The starting design is a 63-residue minibinder that lays its first helix across ribonuclease VapC from Thermaceae, with a loop and its third helix adding contacts alongside. All structures and binding effects here are computed predictions, not measurements.

Target: MIPPFLDTSALVKRYDPHEPGGSEVRALLEGAKAVLVSSLAIVEAVSAFRIKERQGVFTPEEVHLAVEALEAHAALQYRSVPPRPPVLREAKRLLLRHKLRAYDALHLATALVVARVGGLHPQELPFWTADEEQAKAAEAEGLAVRRV

Starting design: MKKKRSKKQILMKTLLALLFFEQQGITPTEKQKEKLIKIIEEDPDIDPDTVEDEEKLMKKVLE

Predicted starting complex, target first:
Amino acid sequence: MIPPFLDTSALVKRYDPHEPGGSEVRALLEGAKAVLVSSLAIVEAVSAFRIKERQGVFTPEEVHLAVEALEAHAALQYRSVPPRPPVLREAKRLLLRHKLRAYDALHLATALVVARVGGLHPQELPFWTADEEQAKAAEAEGLAVRRV
Amino acid sequence: MKKKRSKKQILMKTLLALLFFEQQGITPTEKQKEKLIKIIEEDPDIDPDTVEDEEKLMKKVLE
């Protein structure tokens, strides 16, 4: 079974009961043995929880619990991929061709490099995102896109 | 009867195992990587998609 790749916008939905699409992400991840993410996604998720706290969406206790859950899942289920030179080169190519922020391009680049190293055609790698510009770019690059 | 893993399965499972080793702070030698691939090819009881099997695999590769 091929592990799904999630960018940060999809990943954070696991940890916020108020997010639209959250039950879909939780069902996916409860059924998955391994989950591919960029190592950047872990850092960005913590930032997202703190943003939700400043907006009044999360209490400080909810941030603490979300971080604990994220770290437990990362230890047991997430396989994080660091942005090494092949990912950085791919991200630059993607930025020249698509309307993406730099971090979005790094996530997409990571998925494409993982597919290549894993011997997959891009259409074989599920790529989950909640961001429409990310989804369009991922489709144009041939990944099996799932929108949440 | 044991079902052989395809080349794609071996590559993906090897990638997952190497990512797990990296998360544990372990950089396998080239000889250890060869051992890793051989175990993945030959041992259907080890599925590096799970932490339990990743830990077993790591112990075998490092022994």

Binder helix 1 presents a hydrophobic stripe between two salt bridges, K8 to target E124 and E22 to target R84. Each round makes two swaps in the template, the best binder so far, and is judged against it.

Q: Does L16Q with V51L make the binder bind better? L16, in helix 1, rests on target P3, A34 and R79, and V51, in helix 3, touches target L76.

A: No, it is predicted to bind worse. No reliable pose emerges, though glutamine may be too polar for the patch that leucine covered.

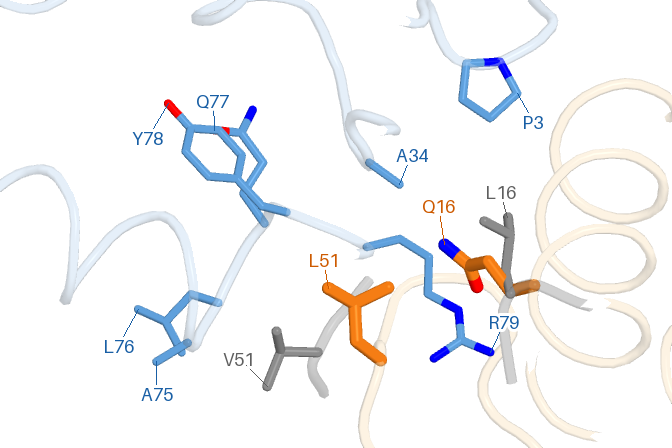
L16Q and V51L near target P3, A34, L76 and R79, with old side chains gray, new ones orange and target residues blue. Dashes in these pictures mark polar contacts in a single prediction; only those that persist from model to model count as bonds in the text.

Q: How would K8E with L19F change engagement? In helix 1, K8 pairs with target E124 and L19 lies against target R79 and V81.

A: It weakens predicted engagement, leaving the placement uncertain. Glutamate may repel target E124, and phenylalanine may crowd its site.

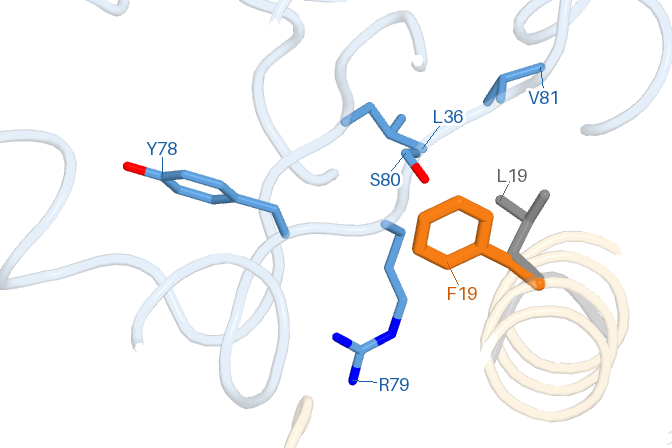
L19F laid onto the earlier pose, near target R79 and V81.

Q: Would I regret ordering L11E with M12R? In helix 1, L11 touches target G118, and M12 meets target P3 and L120.

A: Not really; predicted binding is about the same, and the template stays. The binder shifts, with E11 grazing target I2 and R12 meeting target P3 and K33. Binder K8 trades its salt bridge for a backbone hydrogen bond with target M1, so gains may offset losses.

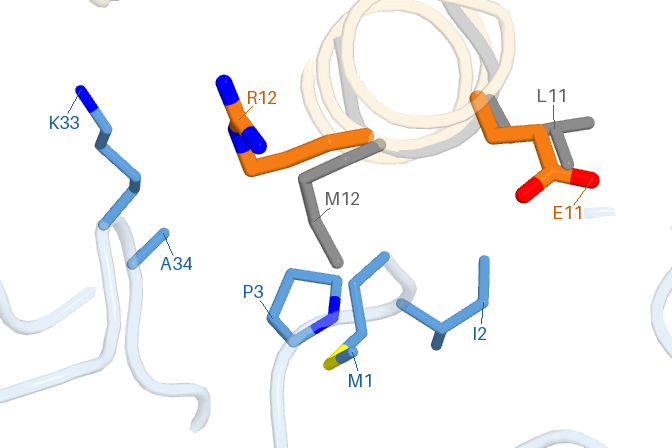
M12R and L11E near target I2, P3 and K33, with the old binder laid onto the new pose.

Q: Is E22D with Q23I a gain, a loss or neutral? In helix 1, E22 contacts target P82 and R84, while Q23 hydrogen-bonds to the backbone of target A74 and Y78.

A: A predicted loss, with no dependable pose. Aspartate has less reach and isoleucine's side chain cannot hydrogen-bond, so either could be responsible.

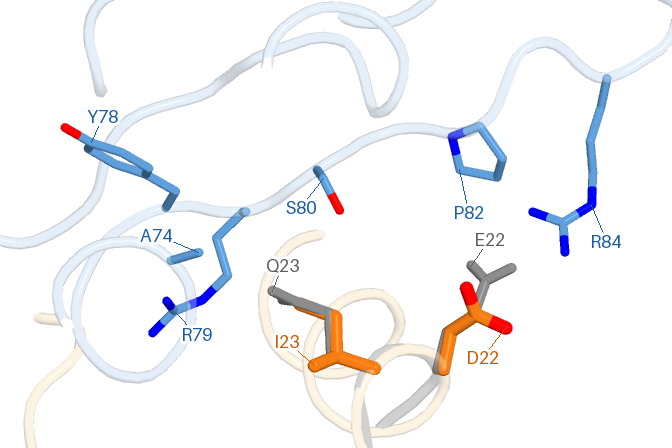
Q23I and E22D laid onto the earlier pose, near target A74, Y78, P82 and R84.

Q: Does L11Q with D49Y compromise binding? L11 sits on target G118, and D49, in the loop, leans on target K33.

A: It doesn't; it strengthens predicted binding, and both swaps enter the template. Q11 touches target G118 and G119, while Y49 covers target M1, I2 and P3. Binder V51 moves from target L76 to A34 and R79. The ring plausibly suits the target's hydrophobic N-terminus, though either swap could drive the gain.

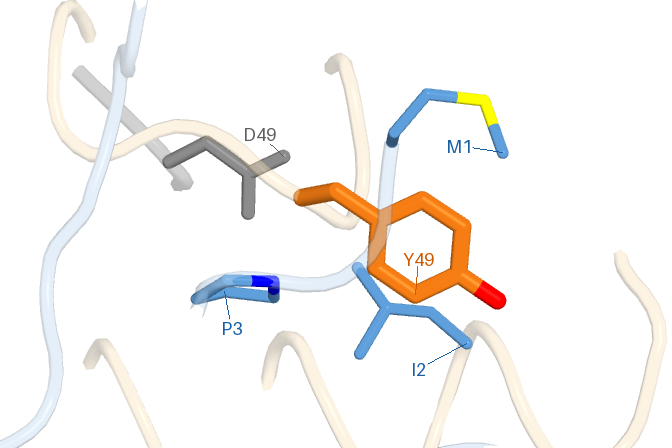
D49Y beside target M1, I2 and P3, with the old binder laid onto the new pose.

Q: Is M12F with Q24N predicted to be the better binder? M12 now touches target G118 and L120, while Q24, also in helix 1, has no lasting target contact.

A: No, predicted worse. F12 adds target I2 and P3, and N24 stays unengaged. Binder L16 and F20 both lose target R79, which may outweigh the additions.

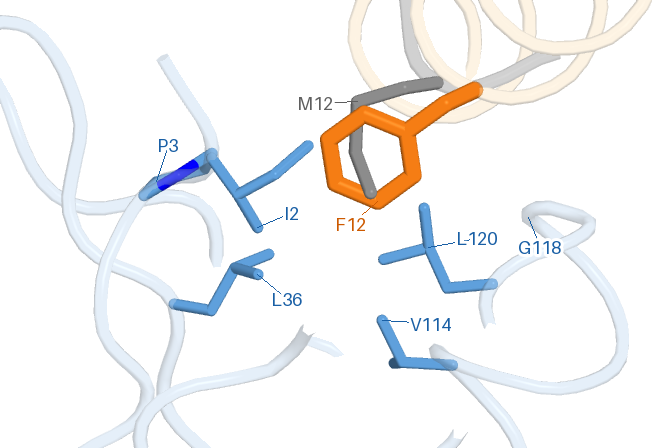
M12F among target I2, P3, G118 and L120.

Q: Does M12F with T50S make the binder bind better? M12 again starts on target G118 and L120, and the loop's T50 rests on target K33.

A: Yes, predicted binding rises greatly, and both swaps join the template. F12 nestles among target P3, L36, G118 and L120, while S50 keeps target K33. Binder Q11 and Q23 gain hydrogen bonds to the backbone of target V117 and S80, respectively. The ring seems to fill a hydrophobic hollow, but M12F also appeared in the previous round's loss, so its value probably depends on the accompanying swap.

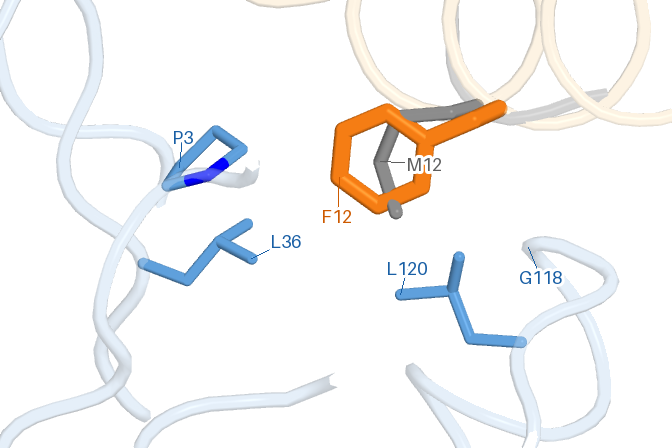
M12F among target P3, L36, G118 and L120.

Q: How would K8I with E22D change engagement? K8 lies along target G119 and L120 and pairs with E124; E22 touches target P82 and pairs with R84.

A: It sharply weakens modelled engagement. I8 only skims the target, D22 keeps its salt bridge but loses target P82, and binder F12 leaves target L36. Removing lysine's charge and reach is one likely cost.

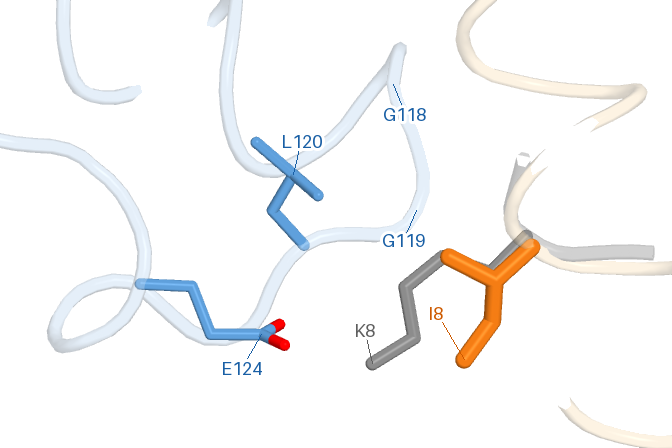
K8I near target G118, G119, L120 and E124.

Q: Would I regret ordering L15Y with L16Y? These helix 1 leucines touch target V117 and R79, respectively.

A: Probably; predicted binding gets much worse. Y15 spreads over target V114, V117 and G118, and Y16 over target P3, A34, L36 and R79. Yet binder F12 loses target L36 and binder Q23 loses its bond to target S80, suggesting that the bulky rings disturb their neighbours' fit.

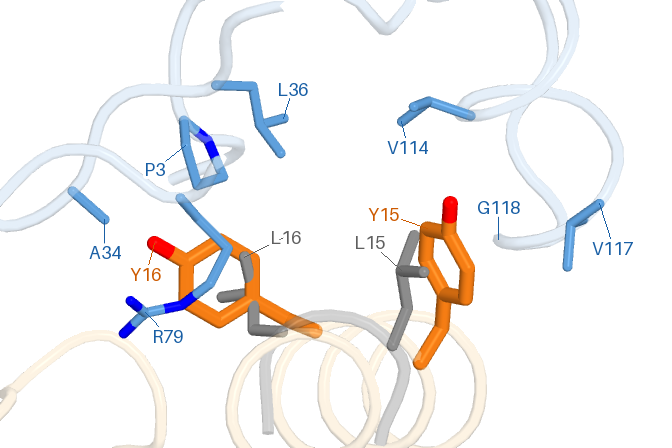
L15Y and L16Y near target P3, L36, R79 and V117.

Q: Is K8S with K13Y a gain, a loss or neutral? K8 bridges to target E124, while K13, also in helix 1, makes no consistent contact.

A: A large predicted loss. S8 just brushes target G118 and G119, Y13 finds no partner, and binder L16 and F20 slip off target R79. Every replacement tried for K8 has accompanied a decline, which suggests its salt bridge matters.

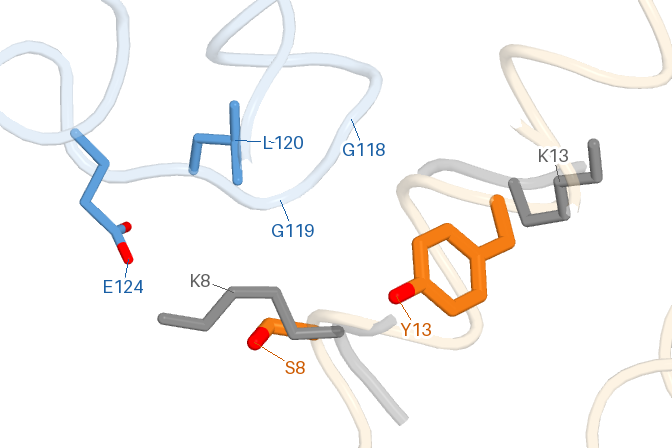
K8S and K13Y with target G118, G119, L120 and E124.

Q: Does F20Y with E22L compromise binding? F20, in helix 1, lies on target R79, and E22 meets target P82 and R84.

A: Yes, predicted binding is badly compromised. The binder moves, L22 settles on target V81, V114 and V117, and Y20 hardly reaches target R79. The salt bridges of both K8 and E22 vanish, perhaps because leucine draws the helix toward a different hydrophobic patch.

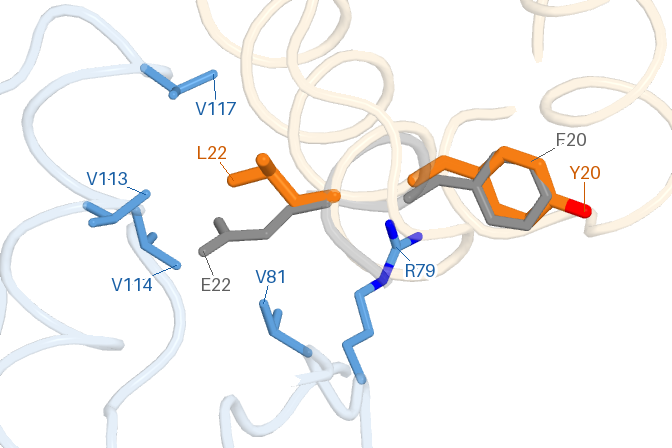
E22L and F20Y near target R79, V81, V114 and V117, with the old binder laid onto the new pose.

Q: Is E22K with D47P predicted to be the better binder? E22 pairs with target R84, and the loop's D47 grazes target K33.

A: No, predicted far worse, without a trustworthy pose. Lysine probably repels target R84, and proline might also distort the loop.

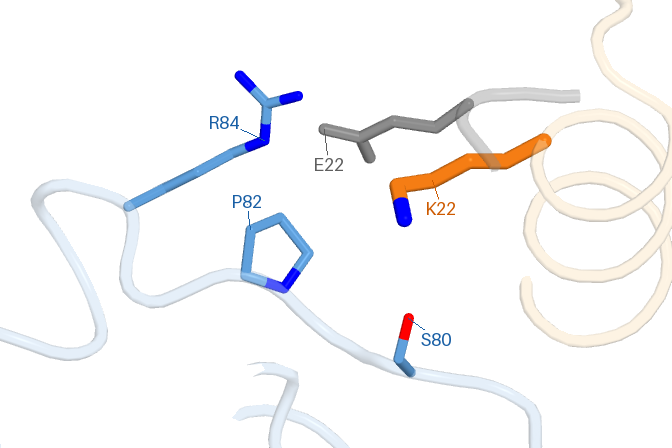
E22K near target S80, P82 and R84.

Q: Does F12A with E22H make the binder bind better? F12 sits among target P3, L36, G118 and L120, and E22 contacts target P82 and R84.

A: No, it is expected to bind much worse. In a shifted pose, A12 touches target I2 and H22 touches target V117, while binder K8 loses target E124. Removing both the ring and the acid probably leaves the helix poorly anchored.

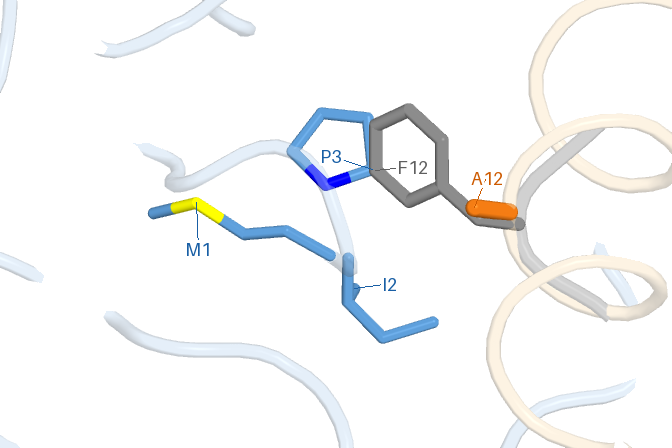
F12A near target M1, I2 and P3, with the old binder laid onto the new pose.

Q: How would S50Q with E52Y change engagement? S50 rests on target K33, which E52, in helix 3, only brushes.

A: It greatly weakens computed engagement. Q50 still meets target K33, and Y52 has no stable partner. Binder V51 loses its backbone hydrogen bond with target K33, and binder F12 and Q23 lose contacts too, hinting that changes around the loop affect how helix 1 sits.

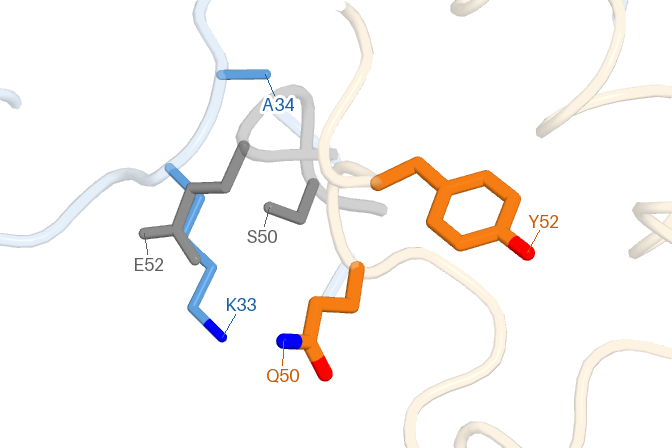
S50Q and E52Y near target K33 and A34.

Q: Would I regret ordering L16W with Y49Q? L16 touches target R79, and Y49 covers target M1, I2 and P3.

A: Probably; predicted binding falls steeply, and no clear pose results. Tryptophan may be too bulky, while glutamine gives up the ring that covered the target's N-terminus.

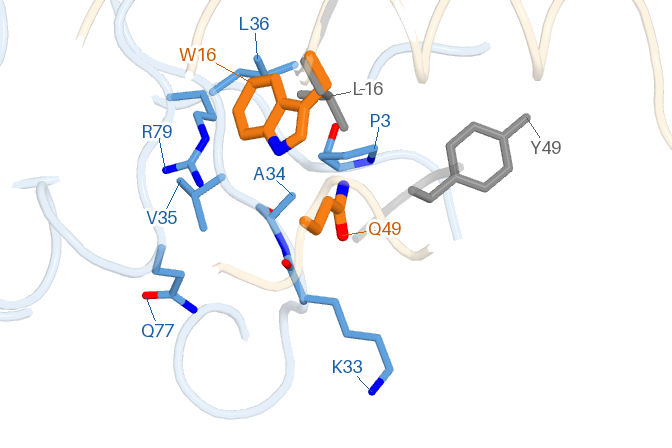
Y49Q and L16W laid onto the earlier pose, near target P3, A34, L36 and R79.

Q: Is F20Y with D47K a gain, a loss or neutral? F20 rests against target R79, and D47 lightly touches target K33.

A: A large predicted loss, with the placement unresolved. Lysine could repel target K33, and the added hydroxyl may fit poorly, although F20Y has not been tried alone.

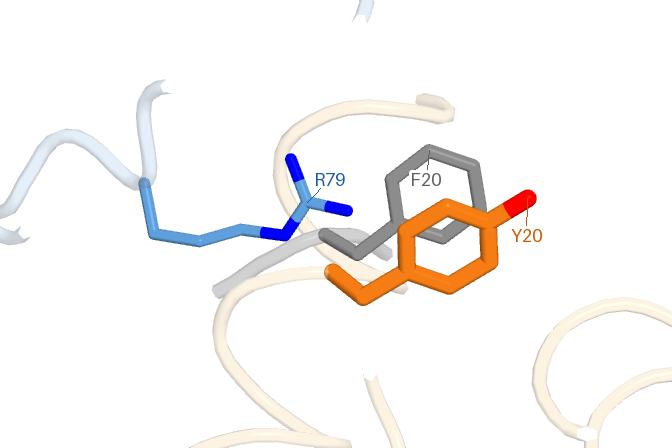
F20Y beside target R79.

Q: Does Y49I with E54W compromise binding? Y49 lies over target M1, I2 and P3, and E54, in helix 3, forms a salt bridge with target R79.

A: Yes, modelled binding is severely compromised. No convincing pose is available, but losing an aromatic contact and a charge pair together is a plausible cause.

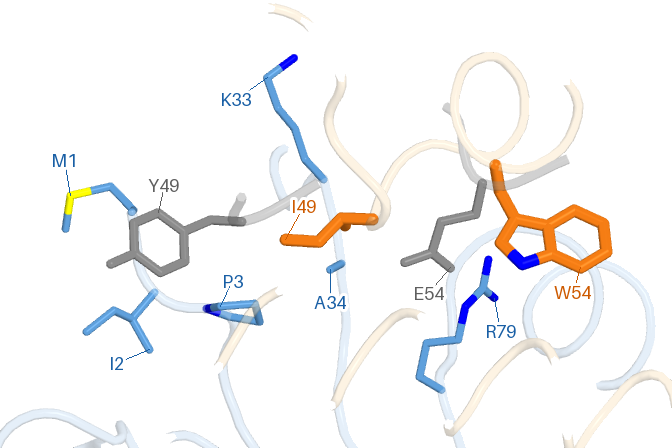
Y49I and E54W laid onto the earlier pose, near target M1, I2, P3 and R79.

Q: Is F20E with E52R predicted to be the better binder? F20 leans on target R79, and E52 skims target K33.

A: No, predicted worse. E20 keeps contact with target R79 and adds a salt bridge to it, R52 holds no steady contact, and binder F12 loses target L36. These small changes do not clearly explain the decline.

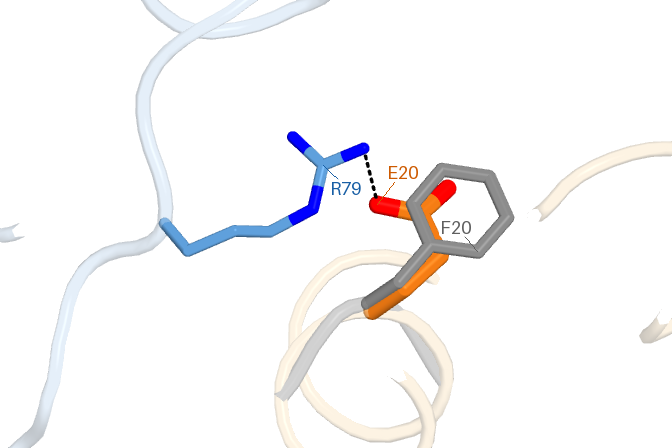
F20E beside target R79.

The best design comes from the seventh round. It carries L11Q, M12F, D49Y and T50S and is predicted to bind far better than the start.

Final design: MKKKRSKKQIQFKTLLALLFFEQQGITPTEKQKEKLIKIIEEDPDIDPYSVEDEEKLMKKVLE

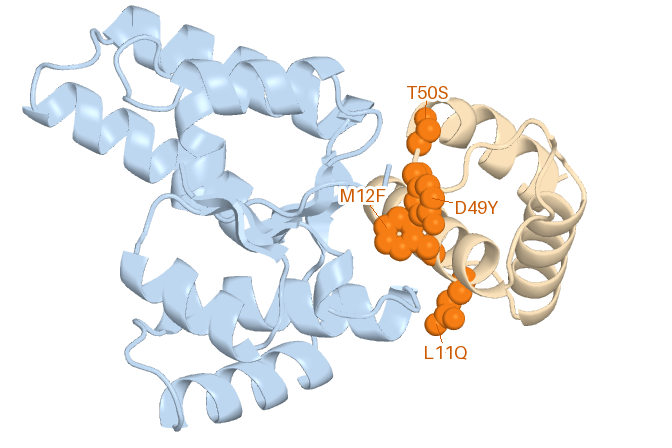
The final complex, with the target pale blue, the binder pale orange and the side chains changed from the start as orange spheres.

The predictions favor a helix with a hydrophobic middle and a salt bridge on either side: lysine at binder position 8 for target E124, and glutamate at 22 for target R84. Between them, the best design places phenylalanine at 12 against target P3, L36 and L120, leucine at 15 on target V117, and L16, L19 and F20 around target R79, which also pairs with binder E54. Glutamines at 11 and 23 hydrogen-bond to the target's backbone. In and beside the loop, the favored arrangement has tyrosine at 49 over the target's N-terminus, a small serine at 50, and valine at 51 bonded backbone to backbone with target K33.

Because the swaps came in pairs, these individual preferences are inferences. The predictions argue against removing or reversing the charges at 8 and 22, shortening the acid at 22, shrinking 12, putting large rings at 15 or 16, and replacing F20 or Y49. They also caution against counting an added contact as progress when it disturbs those already in place.